# A Nanobody Against an Actinomycete Glyoxalase-Like Protein

We begin with a phenylalanine, an aromatic ring set in a loop among acidic neighbours. That loop and the nearby strands form the site on our target, a glyoxalase-like domain-containing protein from Actinomycetes. Every structure and binding outcome we discuss is computed, not measured.

Here is the target: MATPWTLGCDAQDPQRQATFWAAALGYVREPGFEEPDAASIVDPDGVGPAIGWLRVPEAKSAKNRIHLDIRVAGEPPWDWPVRAGLIRAKVEQLRGLGASTVREEAYTDEEGRSILGHVVMQDPEGNEFCVA

And here is the starting nanobody: QVQLVESGGGLVQPGGSLRLSCAASGSIRYFNSVGWYRQAPGEQRESVASMGMDGSTNYADSVKGRFTISRDNAKNTVALQMNSLKPEDTAVYYCHALREFNGFQREYWGQGTQVTVSS

A model of the two together, with the target as the first chain:
Amino acid sequence: MATPWTLGCDAQDPQRQATFWAAALGYVREPGFEEPDAASIVDPDGVGPAIGWLRVPEAKSAKNRIHLDIRVAGEPPWDWPVRAGLIRAKVEQLRGLGASTVREEAYTDEEGRSILGHVVMQDPEGNEFCVA
Amino acid sequence: QVQLVESGGGLVQPGGSLRLSCAASGSIRYFNSVGWYRQAPGEQRESVASMGMDGSTNYADSVKGRFTISRDNAKNTVALQMNSLKPEDTAVYYCHALREFNGFQREYWGQGTQVTVSS
């Protein structure tokens, strides 16, 4: 039996981070959790772990060592153009919510065509994550 | 705010049984601990039973073998089955829950339900 776990994060603005990540993951705000200096989101299906933010004054100053990998294109085998479309649609959504794109990672197929692998982004407080 | 509401208290004879229930207004799956405390007049509030996220349980020595804590995550309820009740179990029983992450900590308490064990 695996040990239960949750993810705890620091943020300058826990409420904004919770709003962003709820949209990013299809999570909802934890019902009844209304704290001025903290925020929490939960999987409405009860499967994934809760994620919480505690307000801190410090901004991010170095690359984060834990990266979330948001998987939006299902499982292999993929139709690569369809997969790329799903990834890019998600990236567009997240940019509208305050994320920024760092880079796209791609590889080349046998015919020399570029295939999108994933997109590296930063959340509103500069924490790196990937969309794939 | 998460609200906890107890029910099931009352008057019972020694040797009898009661089942307390606690309804939560939010999902209890993510609480680090849920449980029951009690307080008799003139005494300090004491832990009776608790259950962690992994289902592990702890009981006060005075109630082991007589009380059983359980929870139903689908109904967001916590229950305390109290068997072989003794006059010493007379107290107000409080539902309690703990939510914590990354240094944040918040305890939630119900308003309490009276349990009286007397002939």

Numbering runs sequentially along each chain, without an antibody scheme. Each variant carries edits to the best nanobody so far, which we call the parent sequence.

## CDR1 and the middle of CDR3

Our first edit is S27L, in CDR1. The starting design has no reliable placement on the target, so we cannot say what the serine touches. Predicted binding is improved, and we keep the edit. L27 makes a backbone hydrogen bond to target E30 and rests against target E30, P31 and V42. Leucine probably supplies a nonpolar anchor that serine cannot.

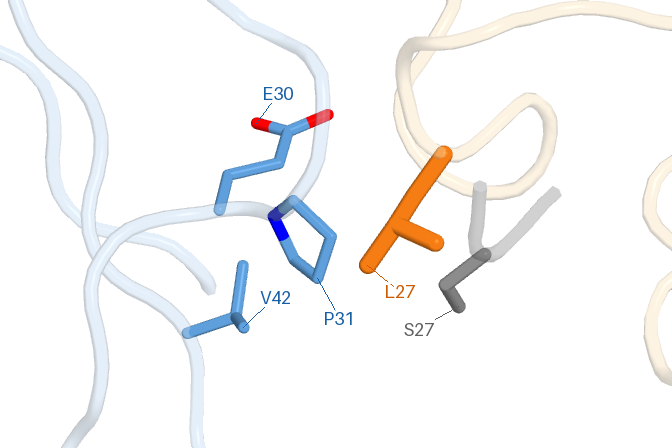
S27L beside target E30, P31 and V42, with the old side chain gray, the new one orange and target residues blue. In every panel, a dashed line is a polar contact in that particular model; some don't hold up in repeat predictions, and the text doesn't count them.

Next comes L27K/N102D. Besides that leucine, it replaces a CDR3 asparagine that lies against target G8 and hydrogen-bonds to target D10. This variant underperforms in silico and is dropped. Its placement is uncertain. Lysine may suit the nonpolar patch poorly, and aspartate may repel target D10, but we cannot separate the two.

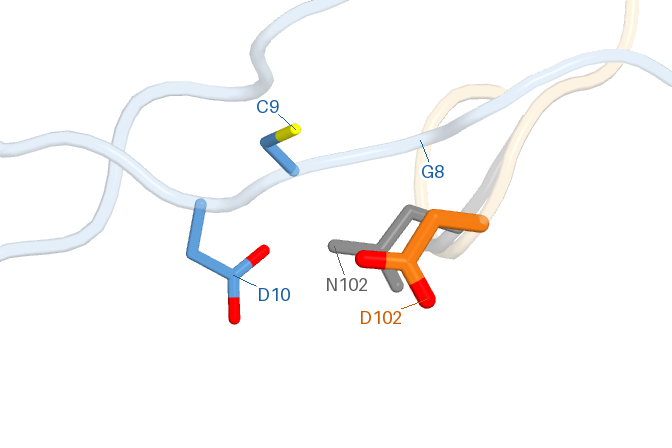
N102D with target G8, C9 and D10.

Now take G103N, at a glycine that just grazes target L54. Predicted binding is essentially unchanged, so the parent sequence stays. The asparagine also only grazes that leucine, apparently adding little in this setting.

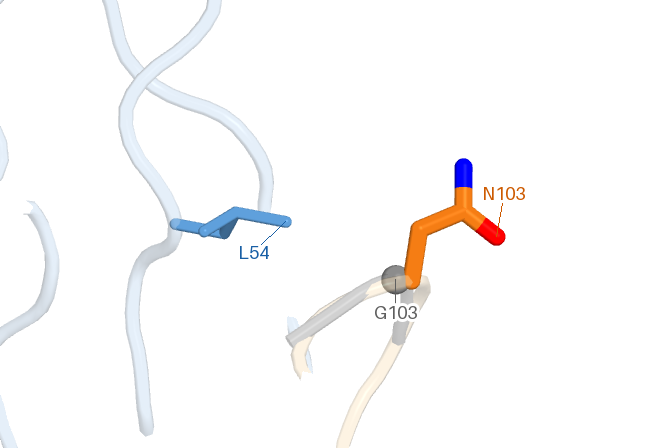
G103N with target L54.

N102G/Y108W replaces the asparagine at target G8 and D10, along with a CDR3 tyrosine that contacts and hydrogen-bonds to target E35. Predicted binding is greatly improved, and both edits go forward. G102 only brushes target G8, W108 lies against target E35, and binder F101 gains contact with target G8. Glycine may let the loop settle differently while tryptophan offers a broader face, though neither can take sole credit.

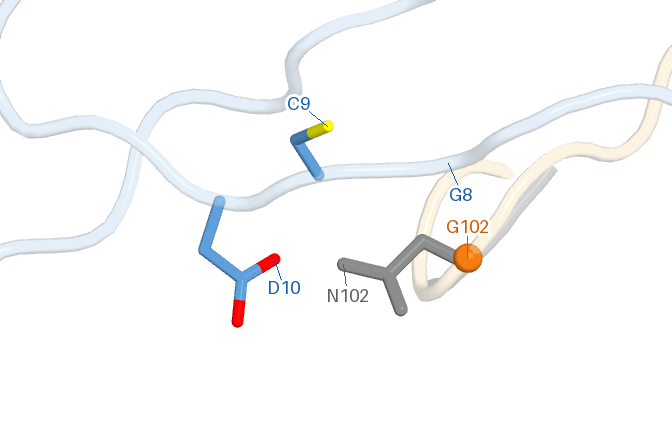
N102G beside target G8, C9 and D10.

## CDR1 and CDR2

Consider G26Y/Y30W. The glycine lightly touches the target loop from E30 to F33, and the tyrosine sits against target V42 and A50. By the model, this variant is far less likely to bind, and we discard it. No dependable pose emerges. Both edits add bulk, so crowding at either position is plausible.

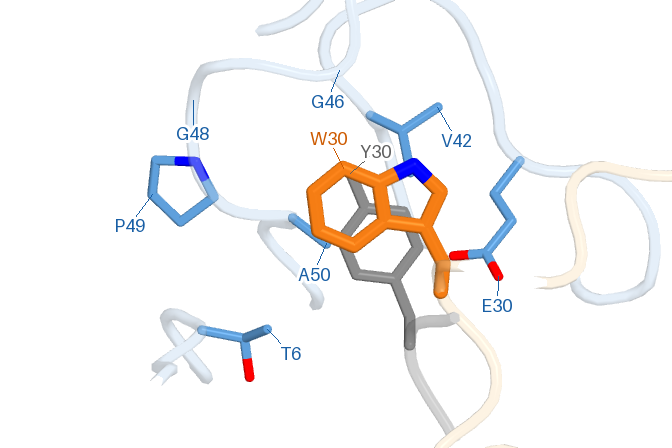
Y30W with target residues including E30, V42 and A50.

Y30S/M53L changes the same tyrosine and a CDR2 methionine that skims target P4 and T6. Predicted binding is sharply reduced, and the parent sequence stands. S30 scarcely reaches target E30, V42 and A50, while L53 meets target P4. Binder V2 and W108 gain contacts, but F101 loses target G8, and F104 loses target F33 and E35. Serine may be too small here, or the CDR2 edit may shift the fit.

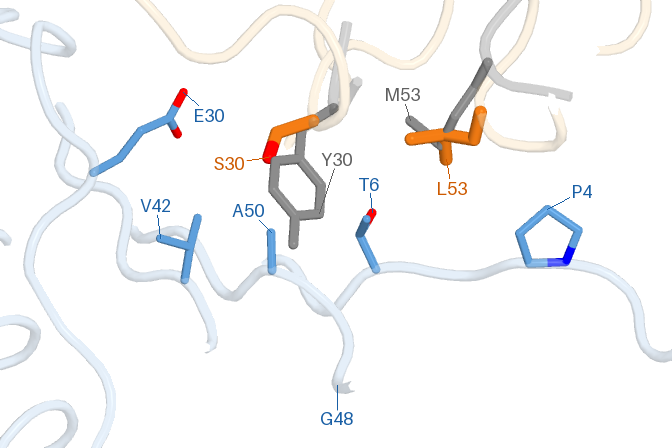
Y30S/M53L with target residues including P4, T6, V42 and A50.

What about Y30L/V34M? Again we replace the tyrosine on target V42 and A50, now with a CDR1 valine edited too, one that has no consistent target contact. The variant outperforms the parent sequence in silico and takes its place. L30 keeps contact with target A50, while M34 makes no lasting contact. Leucine may fit more easily, or methionine may act within the nanobody; the contacts do not explain the gain.

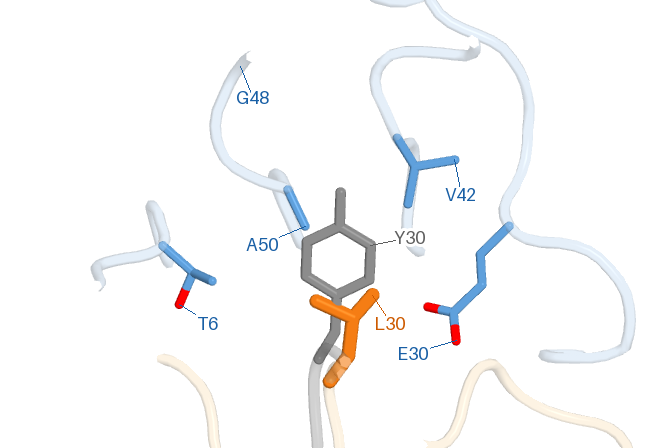
Y30L with target residues including V42 and A50.

## CDR3, the acidic loop and the strands

Turn to R99M/W108Y. The arginine forms a salt bridge with target E30, leans on target F33 and hydrogen-bonds to target S40; the tryptophan covers target E35. Predicted binding is greatly reduced, and neither edit is kept. The nanobody can no longer be placed reliably. Methionine cannot reproduce arginine's polar interactions, a likely cost, though losing the tryptophan may matter too.

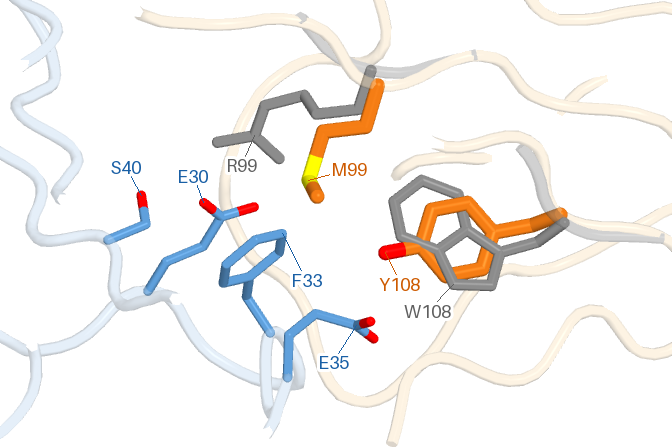
R99M/W108Y laid onto the earlier design's pose, with target E30, F33, E35 and S40.

G103N now appears on the current parent sequence, where the glycine still grazes target L54. The model finds this variant more likely to bind, and we carry it forward. N103 hydrogen-bonds to target D10, which it did not do earlier. Perhaps removing binder N102 has freed that partner, although other positions have also changed. An edit's value can depend on its background.

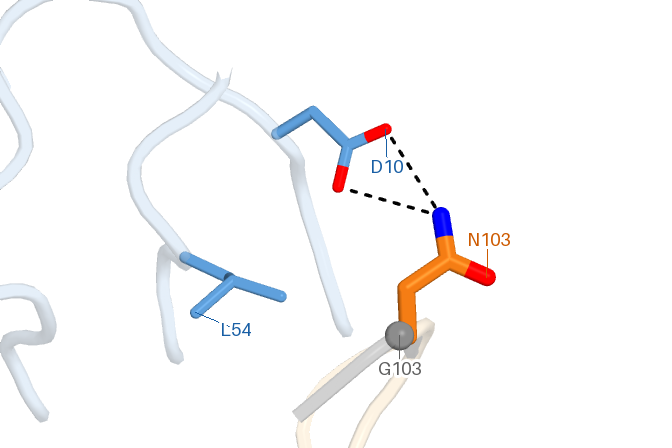
G103N with target D10 and L54.

N103Y/R106K replaces that asparagine and an arginine that forms salt bridges with target E35 and D37. It underperforms badly in silico and is set aside. K106 preserves the bridges and contacts target L54, but Y103 finds no stable partner. Binder L30 and F101 gain contacts, while L27, R99 and F104 lose some. The missing bond to target D10 is a likely cause, though lysine may contribute.

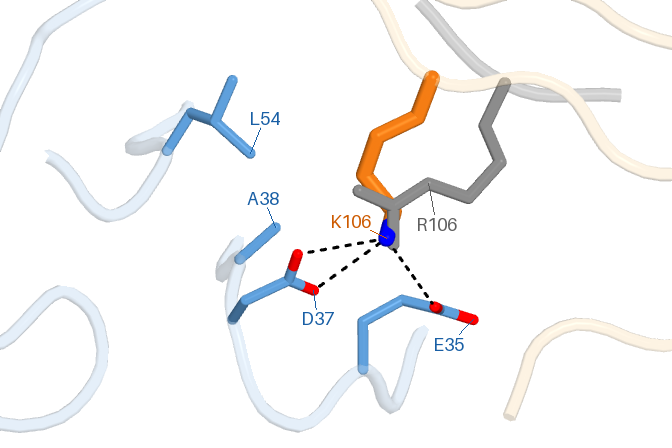
R106K with target E35, D37, A38 and L54.

N103H changes only the asparagine bonded to target D10. Predicted binding is strongly reduced, so asparagine stays. Like tyrosine, histidine makes no persistent contact. Binder F101 trades target G52 and W53 for A38 and L54, and F104 loses target F33. A ring here seems unable to match the geometry of the small amide.

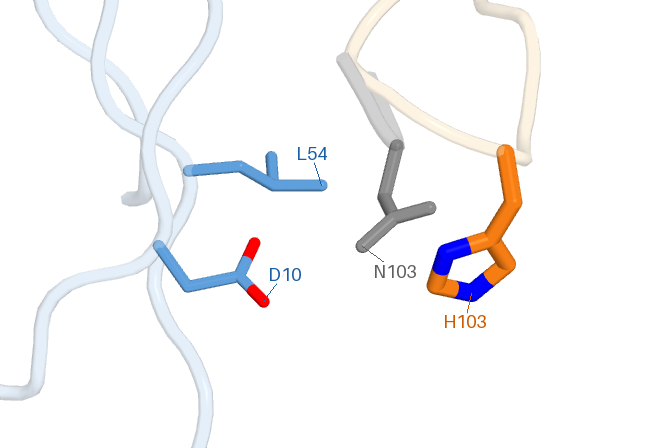
N103H with target D10 and L54.

F101W/F104R alters two phenylalanines: F101 sits on target F33, G52 and W53, and F104 on target F33, E35, A38 and L54. By the model, binding becomes much less likely, and we keep the parent sequence. W101 exchanges target W53 for L54. R104 retains only L54 of its old target partners and forms a salt bridge with target D10, while binder N103 and R99 lose their hydrogen bonds to target D10 and S40. The new bridge apparently cannot repay those losses.

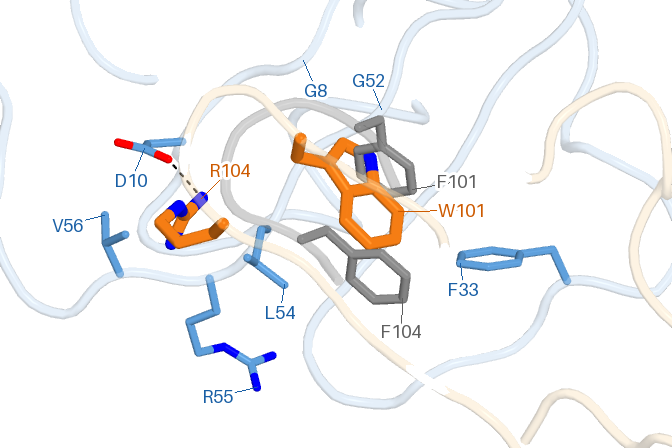
F101W/F104R with target residues including D10, F33, G52 and L54.

G102N/N103G swaps the glycine near target G8 with the asparagine bonded to target D10. In silico it underperforms by a wide margin and is not retained. Yet N102 contacts target G8 and C9 and hydrogen-bonds to both target D10 and the C9 backbone. Binder F101 meanwhile moves from target W53 to L54. The contacts alone do not explain so large a drop; the loop's shape may favor glycine at 102.

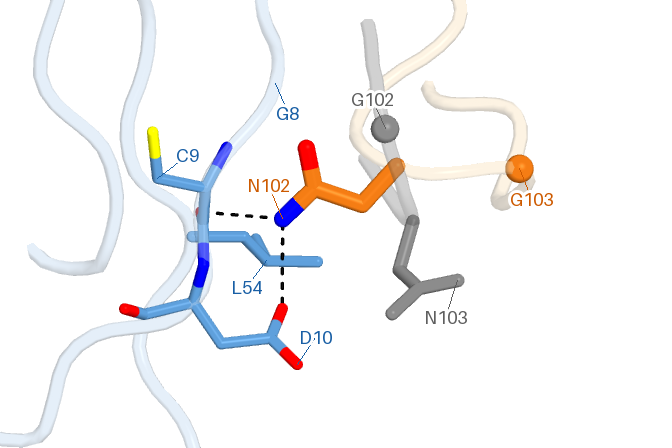
G102N/N103G with target G8, C9, D10 and L54.

## Where CDR1 meets the framework

G26S adds a side chain to the glycine that skirts target E30 through F33. Predicted binding is about unchanged, and glycine stays. S26 reaches target F33, but binder S25 loses its packing and hydrogen bond with target G32. Gain and loss may cancel.

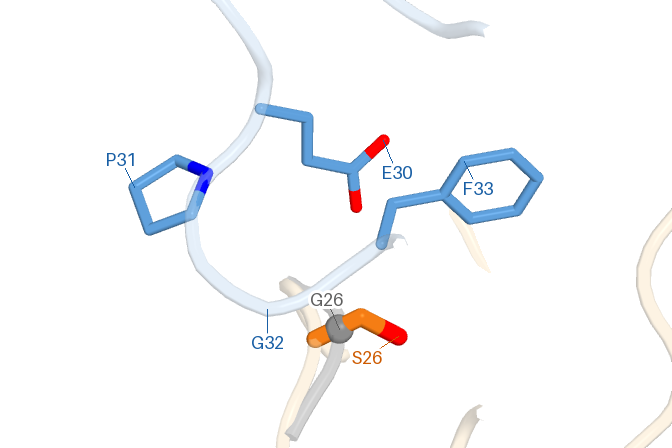
G26S with target E30, P31, G32 and F33.

G26L puts leucine in place of the same glycine, beside the same loop. Predicted binding is greatly reduced, and the edit is dropped. L26 presses against target G32 and F33, and binder M53 and D54 reach target P4. However, binder Q1 and V2 lose their backbone hydrogen bonds with target E34 and E35, and V2 leaves target F33. Bulk here probably displaces the nanobody's N-terminus, which would also fit the variant containing G26Y.

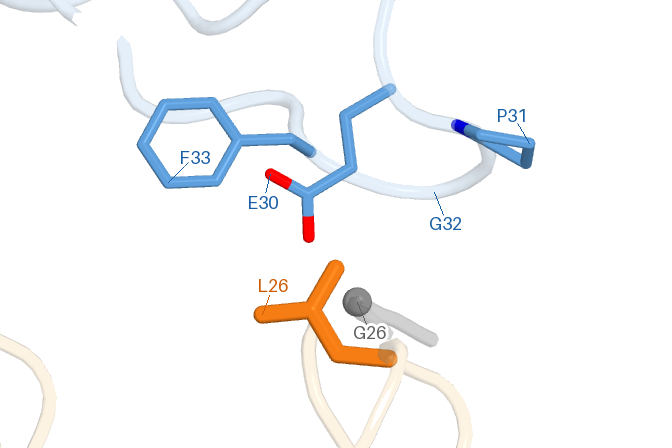
G26L with target E30, P31, G32 and F33.

## The whole interface

Our best design is S27L/Y30L/V34M/N102G/G103N/Y108W. It far outperforms the start in silico, and its interface is predicted with confidence.

Here is its sequence: QVQLVESGGGLVQPGGSLRLSCAASGLIRLFNSMGWYRQAPGEQRESVASMGMDGSTNYADSVKGRFTISRDNAKNTVALQMNSLKPEDTAVYYCHALREFGNFQREWWGQGTQVTVSS

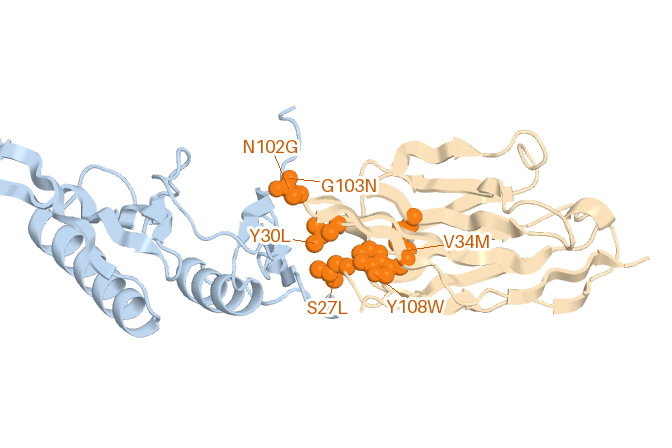
The final complex, with the target pale blue, the binder pale orange and side chains that differ from the start as orange spheres.

So what does this target want? The predictions favor surrounding its F33 with binder V2, R99, F101 and F104, the two phenylalanines also reaching the target's strands. They favor positive partners for the acidic loop, R99 for target E30 and R106 for target E35 and D37, with the broad ring of W108 against target E35. For target D10, they favor asparagine at binder position 103, preceded by glycine.

In CDR1, the predictions favor medium-sized nonpolar side chains: L27 on target P31 and V42, and L30 on target A50. Binder position 26 is best kept small, leaving Q1, V2 and S25 room to hydrogen-bond along the target loop.

They disfavor bulk at binder position 26, rings at 103, and moving the asparagine to 102. Less certainly, because the edits come in pairs, they disfavor charge at 27 or 102, serine or tryptophan at 30, and replacing R99 or the CDR3 phenylalanines. Throughout, a new contact has to be weighed against what it displaces.